The target was an FMN-binding negative transcriptional regulator from Aureispira.

Target sequence: MYIPSKFKLEDEAQIRAYIRQYPFATLITSSNNHPIATHLPFILEQEGDQWYLLGHMAKANPQWQLLEETQPLVIFQEPHAYISPSFYEKEENVPTWNYIAVHVYGQAELLPTNNQAIAVLEKTIEVFEKDFQVQWKKLDDAYKKRLLKGMVAFRIEIKTLEGKEKLSQNKTEQERQTISDGLLQSNDSSAQQLGEIMKNKL

Starting nanobody, numbered sequentially along the chain: EVQLVESGGGLVQAGESLRLSCAASGSTIADAWVGWYRQPPGKQREGVAAIDDDDDTFYAESVKGRFAISKANAKNTVYLQMNSLRPEDTAVYYCKVTYDSGSYWGQGTQVTVSS

A model of the two together, with the target as the first chain:
């Protein structure tokens, strides 16, 4: 990813915090110069000193067949917002976008056994809807096995973690405050979240 | 230590059949996920067929109807029956066995299909 130095996010713990808050991503693999993409949420998991992205996809999606033999790219690209020139005190400003972006390069490993796949689903429930755990425990094992036959679970060992914060860092503190206030008043939830991120940095 | 040995590769003509074997030692394959992969010349290794721990089978579209995967639990062996072979099936074929604890790969066996 192209990252100007003033927008580069160096702190990996902060990058991981963005992944947790905005877990829906694009998984990209390439074969014979042809990119294939899937959109899915990822779960961060730590094992010893190593970090992993945990996910699953439909078994009918052929991307998993090449996944272990390629270097996948995972893109997280939330939140983002349009920044109007009307936020600035000076007329010599142009429209732009503020955004968070995270790129992950890694090594994938399939988790294809029933026990591995069920563990991925249970982790997904724990992270995204823990109250469903009660209902999940009541479902019979034959039903759970049928759900697993339609999916392939996997993890990606994180090798490279790149973060970009474009948050008007090149503007004055007064301009950043005006932008943050304007974004917080937006009807768009992505703009509101970005305004909150900017506010917390002021 | 789990070890996997592929065998049954060779040179054949288009339209002929081969049966590949993957013999496992050091652990049983009865409850394992087993996949066959192939690496064509100058290309990435790709999944071809799999048999899960419930013995359900899965195939890449390019081999569906021509290839058949099976387990022989008494011999701790997985087979890939390859029928109606094409020059495009020329590759090194690998088996992979996945247990809950991890995965193991064989060394590969060459299959060459001439026109």

All structures and outcomes were computed, and none was confirmed by experiment.

In the first round, the binder bearing threonine 98 to tyrosine in CDR3 was predicted to outperform the starting design and became the reference. Threonine had packed only against the target's Pro112. Tyrosine kept that contact, also packed against Leu110 and Glu68, and hydrogen-bonded to Glu68, suggesting that a long, hydroxyl-tipped ring suited this partly nonpolar, partly acidic patch. Elsewhere, the binder's Trp33 and Phe58 gained packing on the target's Trp64, while CDR2 lost salt bridges to Lys149 and formed one with Lys59.

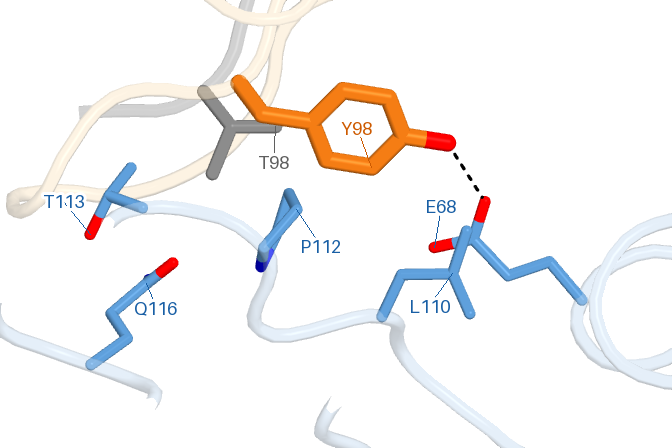
Threonine 98 to tyrosine near Glu68, Leu110 and Pro112, with the old side chain gray, the new one orange and target residues blue. Throughout, dashed lines are the polar contacts of just the one model drawn; the description keeps to bonds found in a majority of the models.

Round 2 combined aspartate 54 to serine in CDR2 with lysine 96 to valine in CDR3, and predicted binding worsened. The binder lost the salt bridges from Asp54 to the target's Lys145 and from Lys96 to its Glu68. Serine only grazed Lys149 and valine found no lasting partner, so either lost charge could have been responsible.

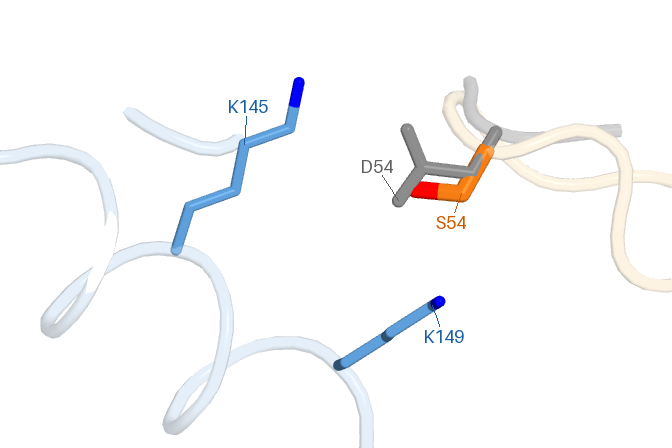
Aspartate 54 to serine near the target's Lys145 and Lys149.

The variant with tyrosine 59 to phenylalanine in CDR2 and tyrosine 98 to leucine looked much worse than the reference in the predictions. No reliable binding arrangement emerged. Tyr59 had only brushed the target's Gln65, whereas leucine could not reproduce the hydrogen bond from Tyr98 to Glu68, making position 98 the likelier cause.

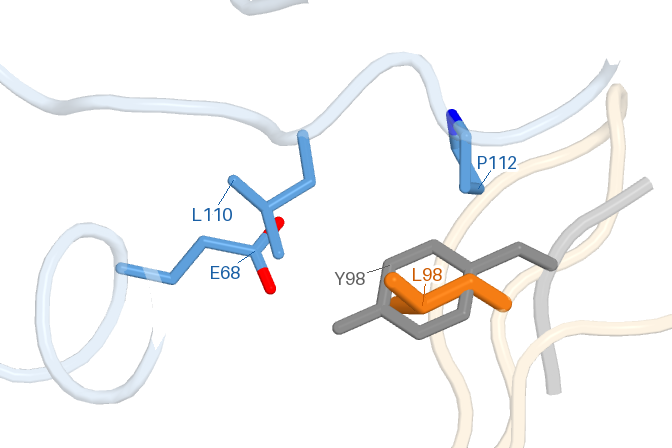
Tyrosine 98 to leucine near the target's Glu68, Leu110 and Pro112.

With lysine 96 to leucine and serine 103 to glycine, both in CDR3, the binder was expected to bind far less readily. Its placement became uncertain. Ser103 had made no stable contact, but leucine removed the charge that paired with the target's Glu68, and glycine may also have loosened the loop.

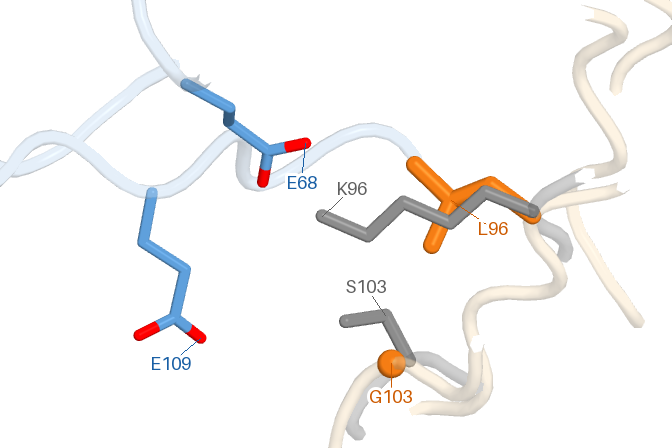
Lysine 96 to leucine and serine 103 to glycine, with the target's Glu68 and Glu109.

In terms of predicted binding, aspartate 56 to glycine in CDR2 was neither a gain nor a loss, and the reference was retained. Neither residue touched the target consistently, so the side chain appeared dispensable in this background.

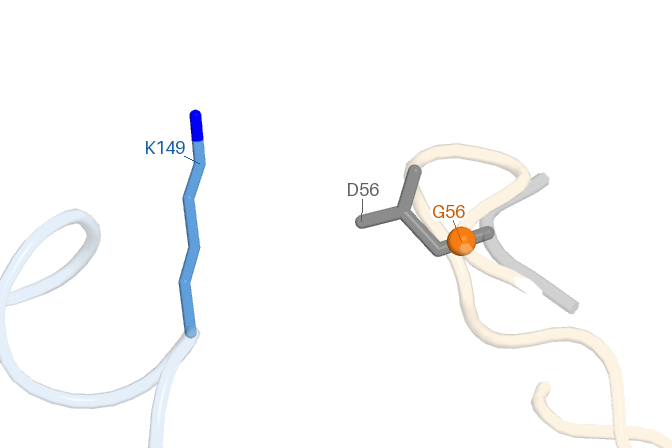
Aspartate 56 to glycine near the target's Lys149.

The binder bearing tryptophan 33 to phenylalanine in CDR1 and aspartate 100 to serine in CDR3 was predicted to underperform the reference. The smaller ring still packed on the target's Trp64 and Pro112 but no longer on Lys59. Serine kept the hydrogen bond to Thr113 but lost aspartate's bonding and packing with Asn115. A new salt bridge from the binder's Asp56 to Lys149 evidently did not compensate.

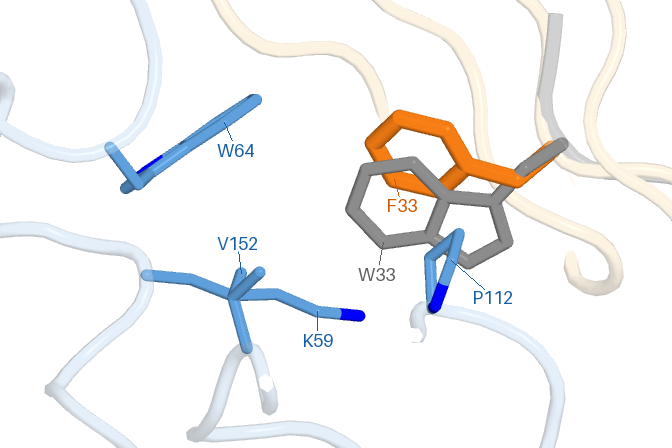
Tryptophan 33 to phenylalanine near the target's Lys59, Trp64, Pro112 and Val152.

Round 7 introduced tryptophan 33 to arginine and tyrosine 98 to arginine, and computed binding worsened sharply. The complex could not be modelled with confidence. Both rings had rested on the target's Pro112, and flexible, charged side chains were probably poor replacements on that nonpolar surface.

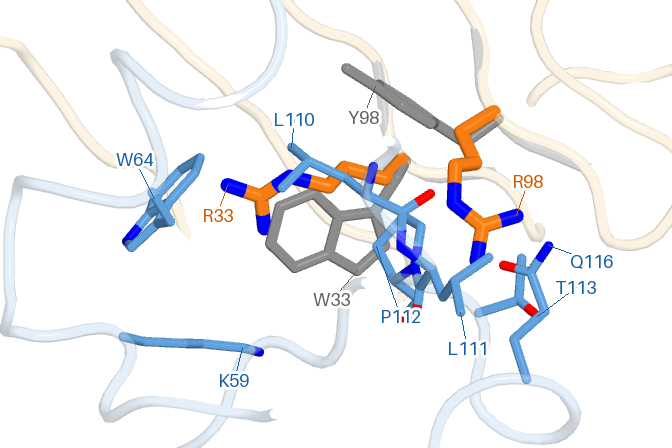
Tryptophan 33 to arginine and tyrosine 98 to arginine, laid onto the earlier design's pose near the target's Trp64, Leu110 and Pro112.

The variant with tyrosine 98 to threonine and tyrosine 99 to serine looked like a far poorer binder in the model. It had no dependable pose. Threonine had already fared worse at position 98, lacking tyrosine's reach to the target's Glu68 and Leu110. Tyr99 had only skimmed Thr113 and Gln116, so its contacts did not explain any further cost.

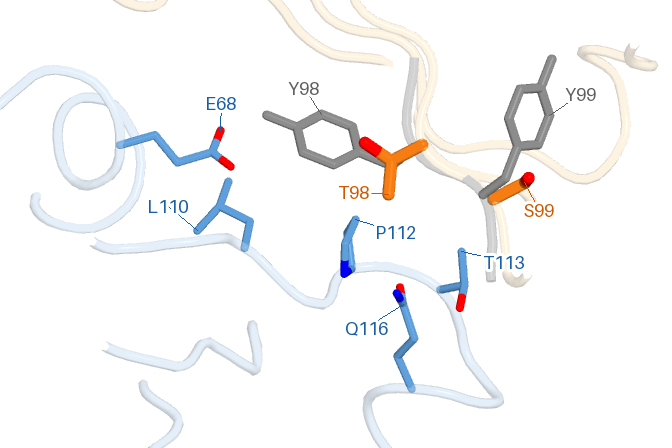
Tyrosine 98 to threonine and tyrosine 99 to serine near the target's Glu68, Leu110, Pro112, Thr113 and Gln116.

Given aspartate 56 to serine, the binder was expected to bind about as before, and the reference stood. Serine, like aspartate, made no steady contact. The binder's Trp33 gained packing on the target's Val152 without evident benefit.

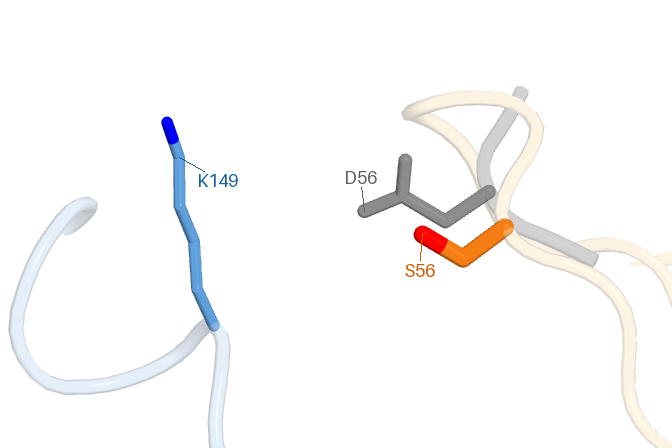
Aspartate 56 to serine near the target's Lys149.

For predicted binding, lysine 96 to arginine with aspartate 100 to lysine was a large step backward. No credible complex was obtained. Arginine preserved the charge facing the target's Glu68, though with a bulkier tip, whereas lysine reversed the charge of the residue that had hydrogen-bonded to Thr113 and Asn115. The latter seemed more disruptive, but neither was tested alone.

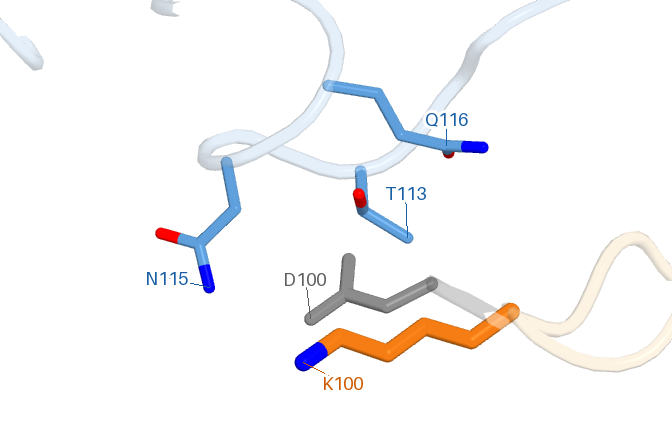
Aspartate 100 to lysine near the target's Thr113, Asn115 and Gln116.

The binder bearing tyrosine 98 to phenylalanine and aspartate 100 to leucine fell far below the reference in the predictions. Its position on the target was unresolved. Both substitutions removed hydrogen-bonding groups, the hydroxyl directed at the target's Glu68 and the carboxylate at Thr113 and Asn115, suggesting that packing alone was insufficient.

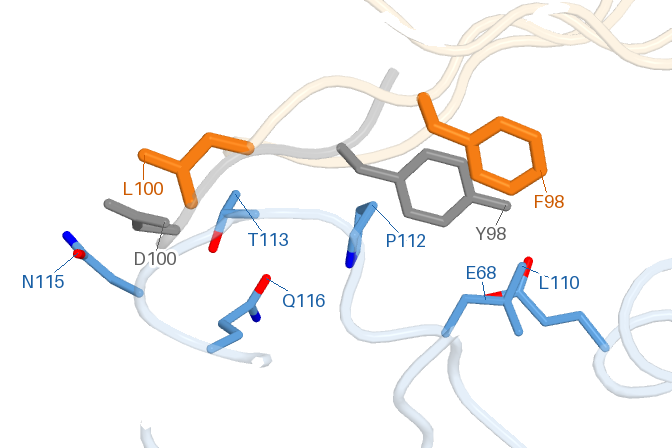
Tyrosine 98 to phenylalanine and aspartate 100 to leucine near the target's Glu68, Pro112, Thr113 and Asn115.

Round 12 paired aspartate 53 to tryptophan with tyrosine 59 to serine, both in CDR2, and predicted binding improved, making this variant the reference. Position 53 traded a hydrogen bond to the target's Asn114 for packing on Thr113, Asn114 and Leu148, while Ser59 gave up tyrosine's faint contact with Gln65. The binder's Asp52 and Asp56 also regained salt bridges to Lys149. Broader packing and restored charge pairing may both have helped.

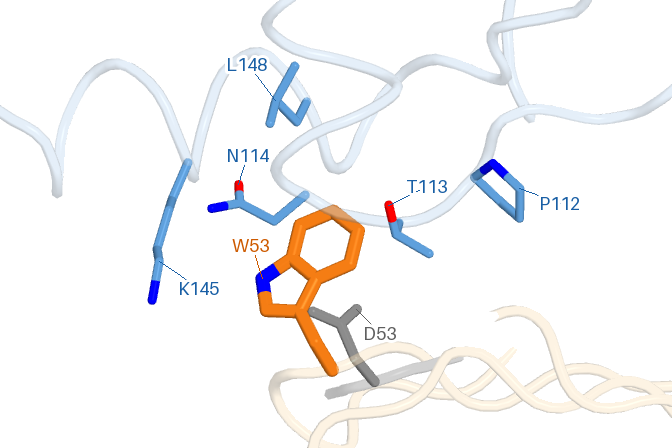
Aspartate 53 to tryptophan near the target's Thr113, Asn114 and Leu148.

The variant with aspartate 56 to threonine and aspartate 100 to glycine looked much weaker than the new reference in the model. It could not be placed reliably. The substitutions removed the side chains that had engaged the target's Lys149 and its Thr113 and Asn115, respectively. The earlier tolerance at position 56 pointed toward position 100, although Asp56 had since acquired a partner.

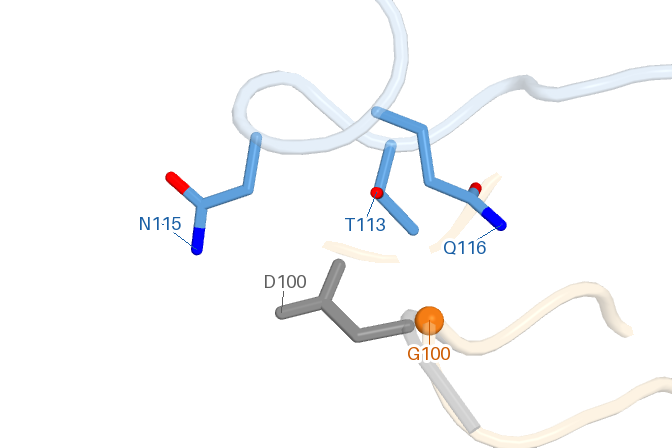
Aspartate 100 to glycine near the target's Thr113, Asn115 and Gln116.

With tyrosine 98 to glycine alone, the binder was predicted to bind far less readily. No trustworthy pose remained. This isolated the importance of position 98, where glycine left no side chain to span the target's Glu68, Leu110 and Pro112, and may have made CDR3 more flexible.

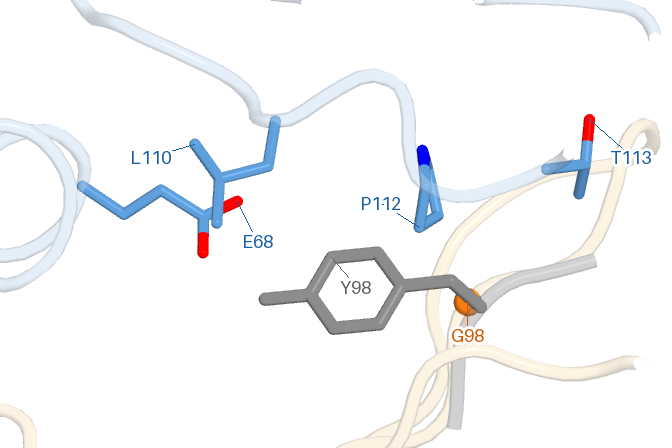
Tyrosine 98 to glycine near the target's Glu68, Leu110 and Pro112.

In terms of computed binding, tryptophan 53 to lysine with tyrosine 98 to aspartate was a major setback. The arrangement of the complex was again uncertain. Besides removing both rings, the pair would have placed like charges together, with aspartate near the target's Glu68 and lysine near its Lys145.

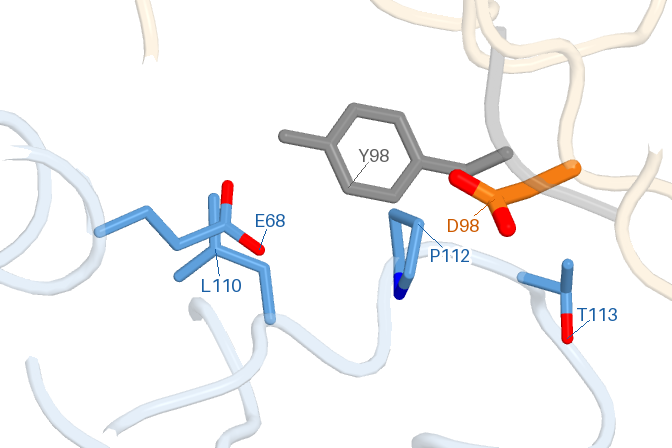
Tyrosine 98 to aspartate near the target's Glu68, Leu110 and Pro112.

The binder bearing tryptophan 53 to glutamate and aspartate 56 to serine was predicted to outperform the reference and replaced it. Glutamate lost the target's Leu148 but kept packing on Thr113 and Asn114, and hydrogen-bonded to the side chain and backbone of Asn114. It plausibly combined aspartate's polarity with greater reach. Ser56 gave up the salt bridge to Lys149, while the binder's Asp54 gained one with Lys145 and the Asp100 backbone bonded to Gln116. The two substitutions' contributions were not separated.

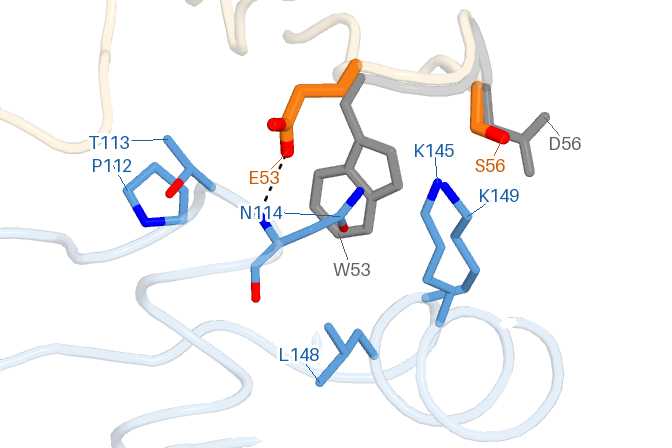
Tryptophan 53 to glutamate and aspartate 56 to serine near the target's Thr113, Asn114, Lys145 and Lys149.

Round 17 tested tryptophan 33 to phenylalanine alone, and predicted binding worsened. Both rings packed on the target's Trp64 and Pro112, but the binder's Asp52 and Asp54 lost their salt bridges to Lys149, and its Gln44 lost a hydrogen bond to Ser31. Despite new contacts with Lys59 and Glu69, the smaller ring apparently seated the binder less well.

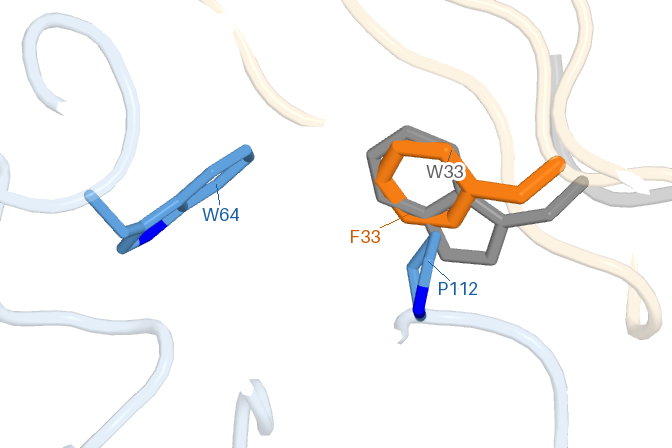
Tryptophan 33 to phenylalanine near the target's Trp64 and Pro112.

The best design was that of round 16, which differed from the start by Glu53, Ser56, Ser59 and Tyr98. It had a confidently modelled interface and was predicted to bind far better than the starting nanobody.

Final sequence: EVQLVESGGGLVQAGESLRLSCAASGSTIADAWVGWYRQPPGKQREGVAAIDEDDSTFSAESVKGRFAISKANAKNTVYLQMNSLRPEDTAVYYCKVYYDSGSYWGQGTQVTVSS

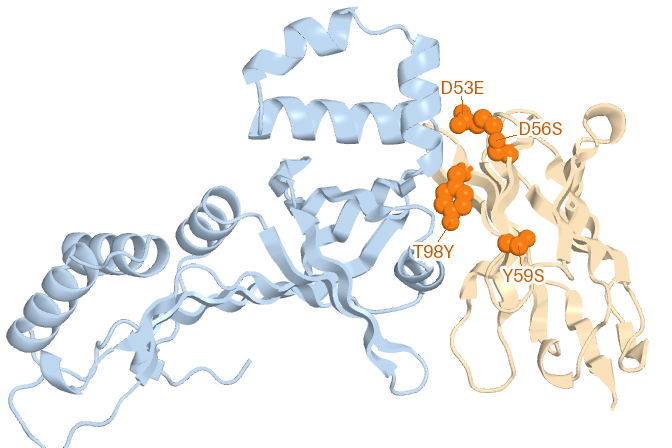
The final complex, with the target pale blue, the binder pale orange and side chains differing from the start as orange spheres.

Overall, the predictions favored large aromatic residues around the target's Pro112: tyrosine at binder position 98, reaching Leu110 and Glu68, and tryptophan at 33, resting on Trp64. Around them, they favored Lys96 opposite the target's Glu68, Asp100 at Thr113 and Asn115, and an acidic CDR2, with Glu53 at Asn114 and Asp52 and Asp54 facing the helical Lys145 and Lys149 patch. The binder's Phe58 also packed on Trp64, and its framework engaged Ser31, Gln65, Leu66, Glu68 and Glu69, although these contacts were not probed by substitution. Positions 56 and 59 accepted serine. The predictions disfavored shrinking either key ring and, on evidence from paired substitutions only, replacing Lys96 or Asp100, removing polar partners or setting like charges against the target.